Q: What surface of the target does this antibody Fv cover? The target is a DHH family phosphoesterase from Bacillus cereus.

Target sequence: YYLYNCVSWKTSFLHRLYQRFQTGSKAFTDRSMQEVAKISAIITEQQEHAITYFVIENDDKLQCILACGKTVTLDMNALLKDALPAIEGKGGGNKKSARGGGKAVMNGDEFLNQLVSSLQSAV

Starting design: VH: QVQLVQSGAEVKKPGASVKVSCKAFGYTFTSSELHWVRQAPGQGLEWVGWIIPKSGDTNYAQKFQGRVTMTRDTSISTAYMELSRLRSDDTAVYYCARDNDYTFTLGIWGQGTMVTVSS VL: DIQMTQSPSSVSASVGDRVTIACRASESVYNYLNWYQQRPGKAPQLLIYAADVLASGVPSRFSGSGSGTDFTLTINSLQPEDFATYYCQQDFSDEWTFGGGTKLEIK

Predicted structure:
Amino acid sequence: YYLYNCVSWKTSFLHRLYQRFQTGSKAFTDRSMQEVAKISAIITEQQEHAITYFVIENDDKLQCILACGKTVTLDMNALLKDALPAIEGKGGGNKKSARGGGKAVMNGDEFLNQLVSSLQSAV
Amino acid sequence: QVQLVQSGAEVKKPGASVKVSCKAFGYTFTSSELHWVRQAPGQGLEWVGWIIPKSGDTNYAQKFQGRVTMTRDTSISTAYMELSRLRSDDTAVYYCARDNDYTFTLGIWGQGTMVTVSS
Amino acid sequence: DIQMTQSPSSVSASVGDRVTIACRASESVYNYLNWYQQRPGKAPQLLIYAADVLASGVPSRFSGSGSGTDFTLTINSLQPEDFATYYCQQDFSDEWTFGGGTKLEIK
Repeated sequence: YYLYNCVSWKTSFLHRLYQRFQTGSKAFTDRSMQEVAKISAIITEQQEHAITYFVIENDDKLQCILACGKTVTLDMNALLKDALPAIEGKGGGNKKSARGGGKAVMNGDEFLNQLVSSLQSAV
Repeated sequence: QVQLVQSGAEVKKPGASVKVSCKAFGYTFTSSELHWVRQAPGQGLEWVGWIIPKSGDTNYAQKFQGRVTMTRDTSISTAYMELSRLRSDDTAVYYCARDNDYTFTLGIWGQGTMVTVSS
Repeated sequence: DIQMTQSPSSVSASVGDRVTIACRASESVYNYLNWYQQRPGKAPQLLIYAADVLASGVPSRFSGSGSGTDFTLTINSLQPEDFATYYCQQDFSDEWTFGGGTKLEIK
């Protein structure tokens, strides 16, 4: 799998986490959740092995979208649900796409790291 | 509890303008997008546009470009929609609706404001 | 903009029936497709978001399916309170659009 992740508001790149997963990041700056959702949909449509973990940091909230291409067997909603308590968050989705958000009790990079850790635990 | 309360019904003549208000309760007004949707009598739903209360940024459906203006006053947690050069086919119930911070959907709707445009 | 086409425009059914409503987008909206219920004289209420996720408090007899351009709303074991008009709506593009609605009439 190819993991794409970033925090909106800044540019970042991540390397592959494990041999079973290939990771990459797409740089995003000052983007709305809907713009990030479009990018996530395009990547996972074009790249059937991709996983996208995108976080949007605002002043008082964190928002995220998880999505995957059609060959990925991991459940995006299950991964989201494991991560949401850390930000007192709510959300939902299905196996291929999930979205949620919560309080900005940590910065976007810290929350992104927890999302990635949840992915590691699911393997 | 999260609630959107709209201004009362309006009767206008063709060529006039109308300004509908939508006051937010029970959440941080600047944390969510606010949408306007209208429904002509016996007809379906039609999206008019949105405003981001924090920045004042707006996005309007092409049909309303040049006739609609969406504003807000963050000090009183109130959004406004103004529609100018009214014509009879602008007769509709106008709703405000809140974008949900967690699911990004319209989960909370105001009660609606009837705007009647007649000679 | 993305046109949303609902069918049928109306349907009559009995309590306990299974009802299926279709929605087609003029171009892919991926899974950014929502369903709303509107009872007479009331504001719309969200039923389903992301094509198949039930909104909070929505009974499990409602379900959604589909992705891309073709979507369905299914009501299993129709109840009297389900008499309403149903709208699909895409929130993928910068200009949101609703379907024309499907009026559900109970025999």

A: It covers a helix face running from target Gln34 to Glu45, a patch around Lys61 and Gln63, and glycine-rich strands around Arg99. Numbering is sequential along each chain. All structures and binding effects here are computed, not measured.

Q: Is light-chain Y32F worse at binding than the starting design?

A: No, it is predicted to be far better, and becomes the running best. The tyrosine packs against target Ala37 and Arg99 and hydrogen-bonds to the Ala37 backbone. Phenylalanine gives up that bond and lies along target Ala37, Lys38 and Ala41, while heavy-chain Tyr102 gains contact with target Gly91. Without its hydroxyl, the ring probably fits this nonpolar patch of helix better.

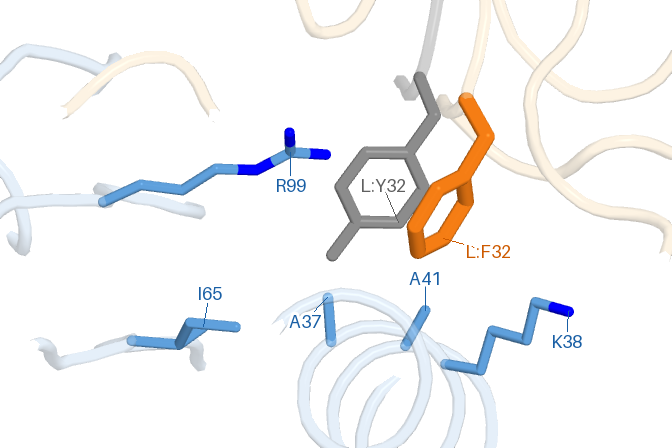
Light-chain Y32F, with the old side chain gray, the new one orange, and target Ala37, Lys38, Ala41, Ile65 and Arg99 blue. Here and below, any dashes link polar atoms that lie close in one sampled model; the discussion ignores those that don't recur across predictions.

Q: Is heavy-chain T103I + light-chain Y30L+N31Q tolerated without loss of affinity?

A: Yes, predicted affinity is about unchanged, and the running best stays. Heavy-chain Ile103 keeps the backbone hydrogen bond to target Arg99. Light-chain Leu30 reaches only target Ala41, where tyrosine also covers Ile42 and Glu45, and light-chain Gln31 loses asparagine's faint contacts. Other packing is both gained and lost, so the effects may offset each other.

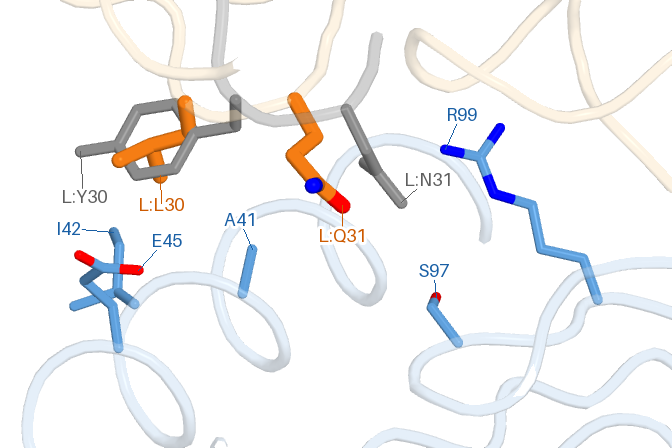
Light-chain Y30L+N31Q with target Ala41, Ile42, Glu45, Ser97 and Arg99.

Q: Before I order heavy-chain D101H+F104W + light-chain V53N, does it hurt binding?

A: Yes, predicted binding suffers, so it is set aside. Heavy-chain His101 rests against target Lys61 and Gln63, which aspartate only grazes in the running best. Heavy-chain Trp104 keeps phenylalanine's contacts with target Met33, Gln63 and Arg99 and adds others, including Ile56 and Cys64. Light-chain Asn53 adds a hydrogen bond to the backbone of target Gly93. Meanwhile, heavy-chain Tyr102 shifts from target Gly91 and Gly100 to Gly101. The contacts do not readily explain the loss, and no single substitution can be blamed.

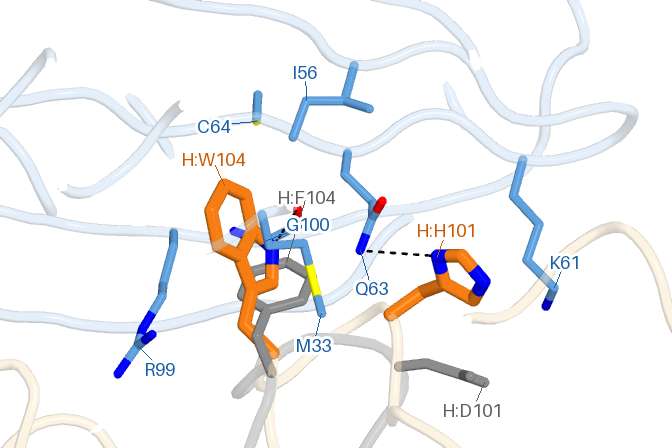
Heavy-chain D101H+F104W with target Met33, Ile56, Lys61, Gln63, Cys64, Arg99 and Gly100.

Q: Would heavy-chain D101S + light-chain Y30F+F32I hurt how the antibody sticks?

A: Yes, it is predicted to hurt badly and is dropped. The two original light-chain rings cover the target helix between Ala37 and Glu45. This design has no reliable placement on the target, so there are no new contacts to explain the loss.

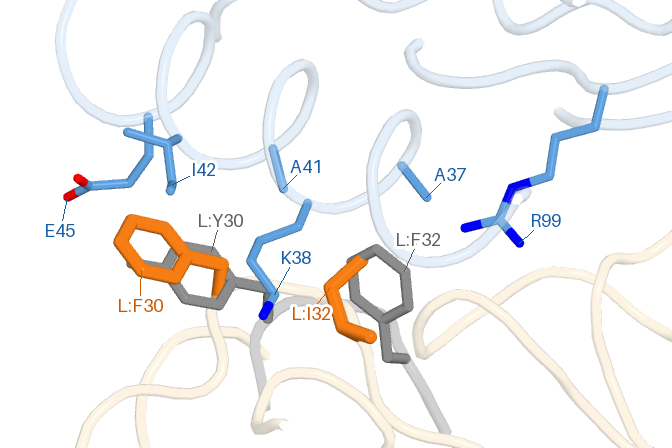
Light-chain Y30F+F32I with target Ala37, Lys38, Ala41, Ile42, Glu45 and Arg99.

Q: Does light-chain A50W bind more tightly or more loosely than the running best?

A: More loosely, by prediction, so alanine stays. Alanine just brushes target Arg99, whereas tryptophan presses against Gly92, Gly93, Ala98 and Arg99. The large ring may crowd these strands, so more contact need not mean a better fit.

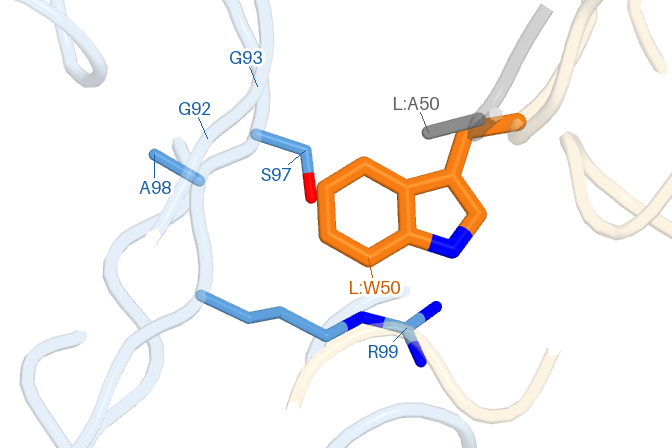
Light-chain A50W with target Gly92, Gly93, Ser97, Ala98 and Arg99.

Q: Is heavy-chain T105Y worse at binding than the running best?

A: No, it is predicted to be equivalent, and is not adopted. Threonine has marginal contact with target Arg99, and tyrosine finds no lasting partner. Nearby, heavy-chain Asp101 gains a backbone hydrogen bond to target Lys61 while heavy-chain Thr103 loses its own to target Arg99, perhaps an even trade.

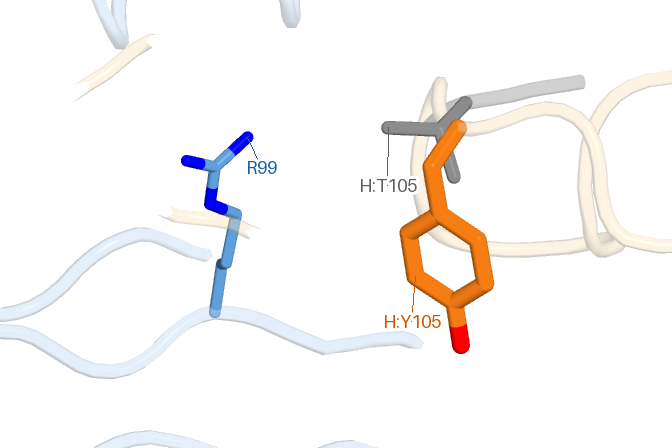
Heavy-chain T105Y with target Arg99.

Q: Is light-chain N31K tolerated without loss of affinity?

A: Yes, computed affinity is much the same, so the running best stands. Asparagine skims target Ser97 and Arg99, and lysine settles against nothing on the target. That suggests this position contributes little.

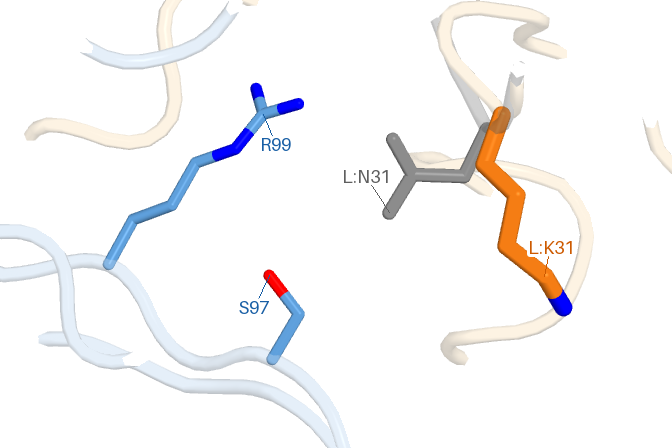
Light-chain N31K with target Ser97 and Arg99.

Q: Before heavy-chain L34I goes on the order sheet, does it hurt binding?

A: No, it is predicted to be essentially neutral, and leucine stays. Neither side chain engages the target consistently. Heavy-chain Phe104 loses contact with target Gln63, apparently at little cost.

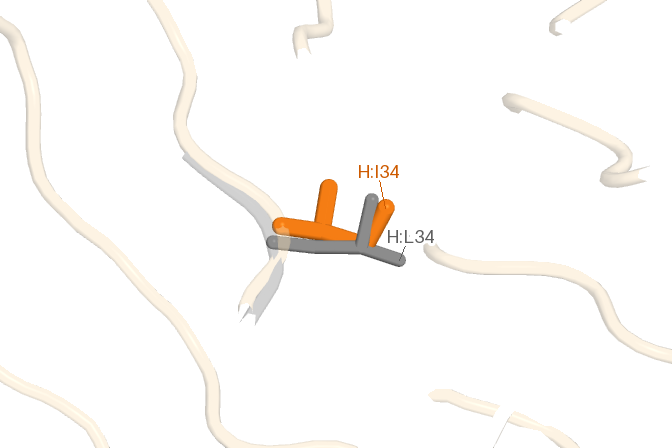
Heavy-chain L34I, with no target residue near enough to draw.

Q: Would light-chain F92W hurt how the antibody sticks?

A: No, it is expected to help, and this design becomes the running best. Both residues pack against target Lys38 and make a backbone hydrogen bond with it, but tryptophan also reaches Ile42. Covering that hydrophobic side chain a helical turn away plausibly explains the gain. Heavy-chain Phe104 also exchanges target Gln63 for Gln34.

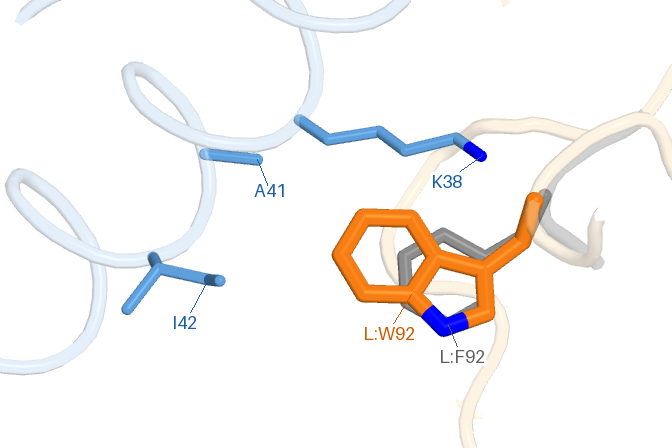
Light-chain F92W with target Lys38, Ala41 and Ile42.

Q: Does light-chain W96Y bind more tightly or more loosely?

A: Neither; it is modelled to bind about as well, leaving the running best unchanged. Tryptophan scarcely meets target Arg31 and Gln34, while tyrosine hydrogen-bonds to both. Those bonds may only repay the cost of removing water from the polar groups.

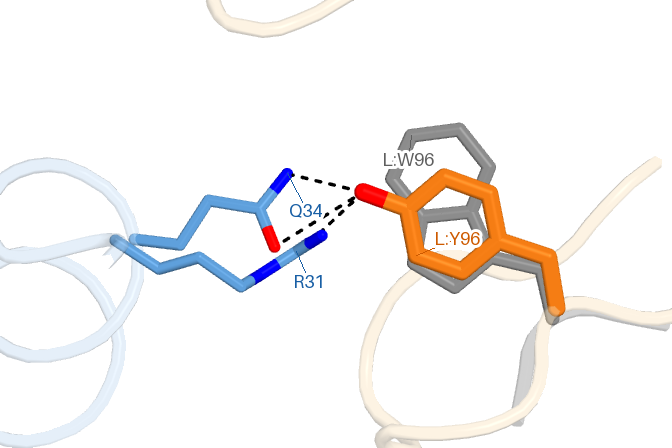
Light-chain W96Y with target Arg31 and Gln34.

Q: Is light-chain Y30F alone worse than the running best?

A: No, predicted binding is equivalent, and tyrosine stays. Either ring covers target Ala41, Ile42 and Glu45, so the hydroxyl looks dispensable. The earlier large loss involving Y30F therefore more likely reflects heavy-chain D101S, light-chain F32I or the combination.

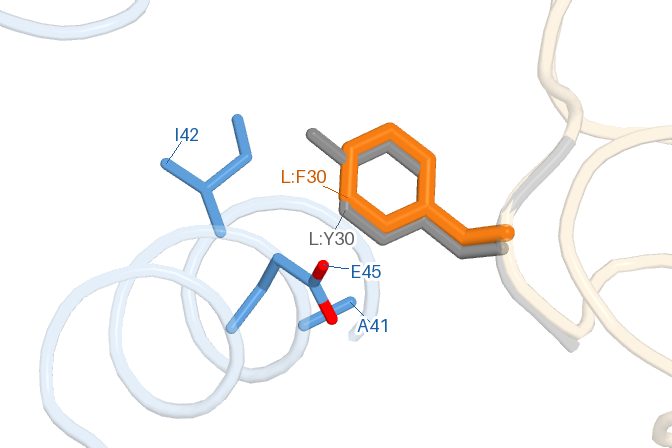
Light-chain Y30F with target Ala41, Ile42 and Glu45.

Q: Is light-chain N31H tolerated?

A: Yes, with predicted affinity about unchanged, so it is not carried forward. Asparagine here grazes target Ser97, and histidine makes only glancing contact with Ala41, Ser97 and Arg99. Light-chain Tyr30 slips off target Ala41 without evident penalty.

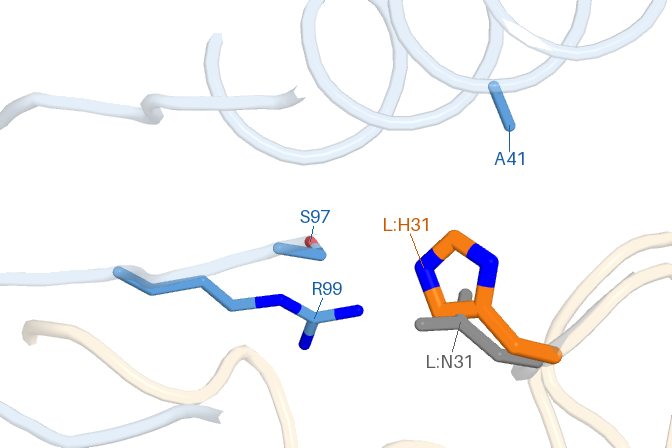
Light-chain N31H with target Ala41, Ser97 and Arg99.

Q: Before I order heavy-chain D57A + light-chain D94N+W96Y, does it hurt binding?

A: No, it is predicted to help, and all three substitutions enter the running best. Light-chain Asp94 forms a salt bridge with target Lys38 but sits near the negatively charged Glu35. Asparagine hydrogen-bonds to that lysine without the like-charge pairing. Heavy-chain Ala57 lightly touches target Asp30, where aspartate has no stable contact, and light-chain Tyr96 replaces tryptophan's faint contacts with a hydrogen bond to target Arg31. Since W96Y alone is neutral, less repulsion from the target's acidic residues is a plausible cause, though neither aspartate substitution is isolated.

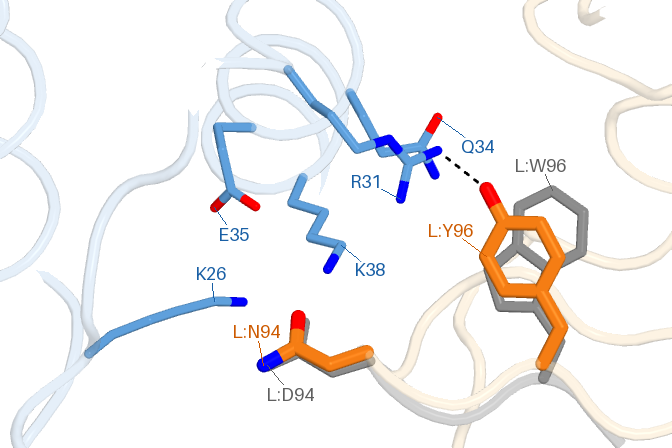
Light-chain D94N+W96Y with target Lys26, Arg31, Gln34, Glu35 and Lys38.

Q: Would heavy-chain T103D hurt how the antibody sticks?

A: Yes, it is predicted to hurt greatly, so threonine stays. The backbone hydrogen bond to target Arg99 survives, but target Arg31 loses its salt bridge to heavy-chain Glu33 and its packing with heavy-chain Glu33 and Trp50. Isoleucine is tolerated here in an earlier combination, so the added charge or the loss of a beta-branched side chain may shift how the heavy chain sits.

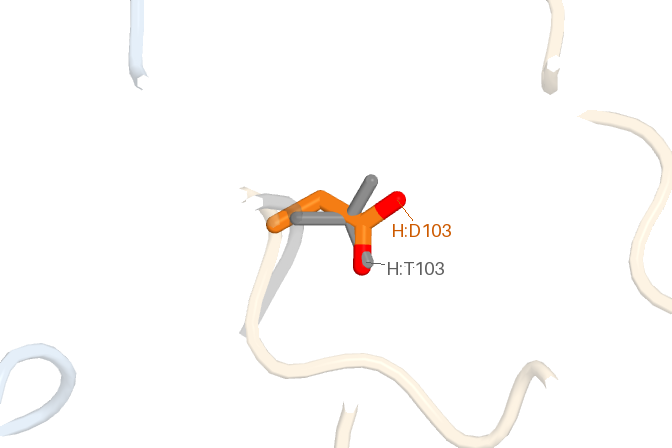
Heavy-chain T103D, with no target residue near enough to draw.

Q: Which design is best overall?

A: Heavy-chain D57A + light-chain Y32F+F92W+D94N+W96Y, which is predicted to bind far better than the start and has a confidently modelled interface.

Final design: VH: QVQLVQSGAEVKKPGASVKVSCKAFGYTFTSSELHWVRQAPGQGLEWVGWIIPKSGATNYAQKFQGRVTMTRDTSISTAYMELSRLRSDDTAVYYCARDNDYTFTLGIWGQGTMVTVSS VL: DIQMTQSPSSVSASVGDRVTIACRASESVYNFLNWYQQRPGKAPQLLIYAADVLASGVPSRFSGSGSGTDFTLTINSLQPEDFATYYCQQDWSNEYTFGGGTKLEIK

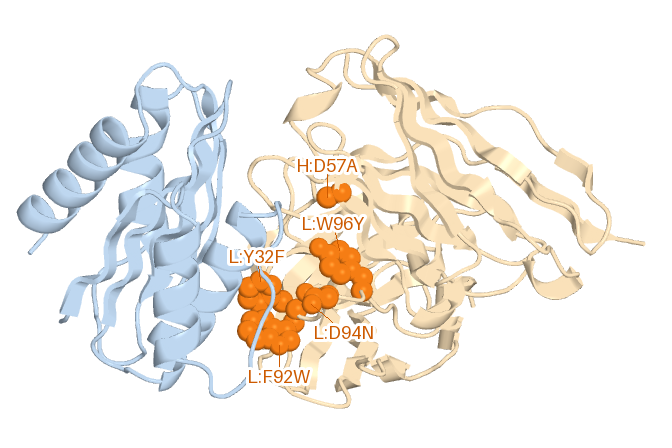
The whole final complex, with the target pale blue, the antibody pale orange and the side chains that differ from the start as orange spheres.

Q: What does this target want from a binder?

A: The predictions favor aromatic rings along its helix: light-chain Phe32 against target Ala37, Lys38 and Ala41, and light-chain Trp92 spanning target Lys38 and Ile42. Light-chain position 30 accepts tyrosine or phenylalanine, and position 31 accepts several polar side chains. They also favor, as a set, uncharged residues at heavy-chain 57 and light-chain 94, near target Asp30 and Glu35, together with light-chain Tyr96.

In the modelled complex, heavy-chain Glu33, Lys54 and Asp101 supply opposite charges to target Arg31, Asp59 and Lys61, respectively. Heavy-chain Tyr102 lies on the glycine-rich strands, while heavy-chain Thr103 and Phe104 hold target Arg99.

The predictions argue against aspartate at heavy-chain 103 and tryptophan at light-chain 50. Both combinations that replace heavy-chain Asp101 also fare worse, though the cause is unresolved. Extra contacts or hydrogen bonds alone do not reliably improve predicted binding.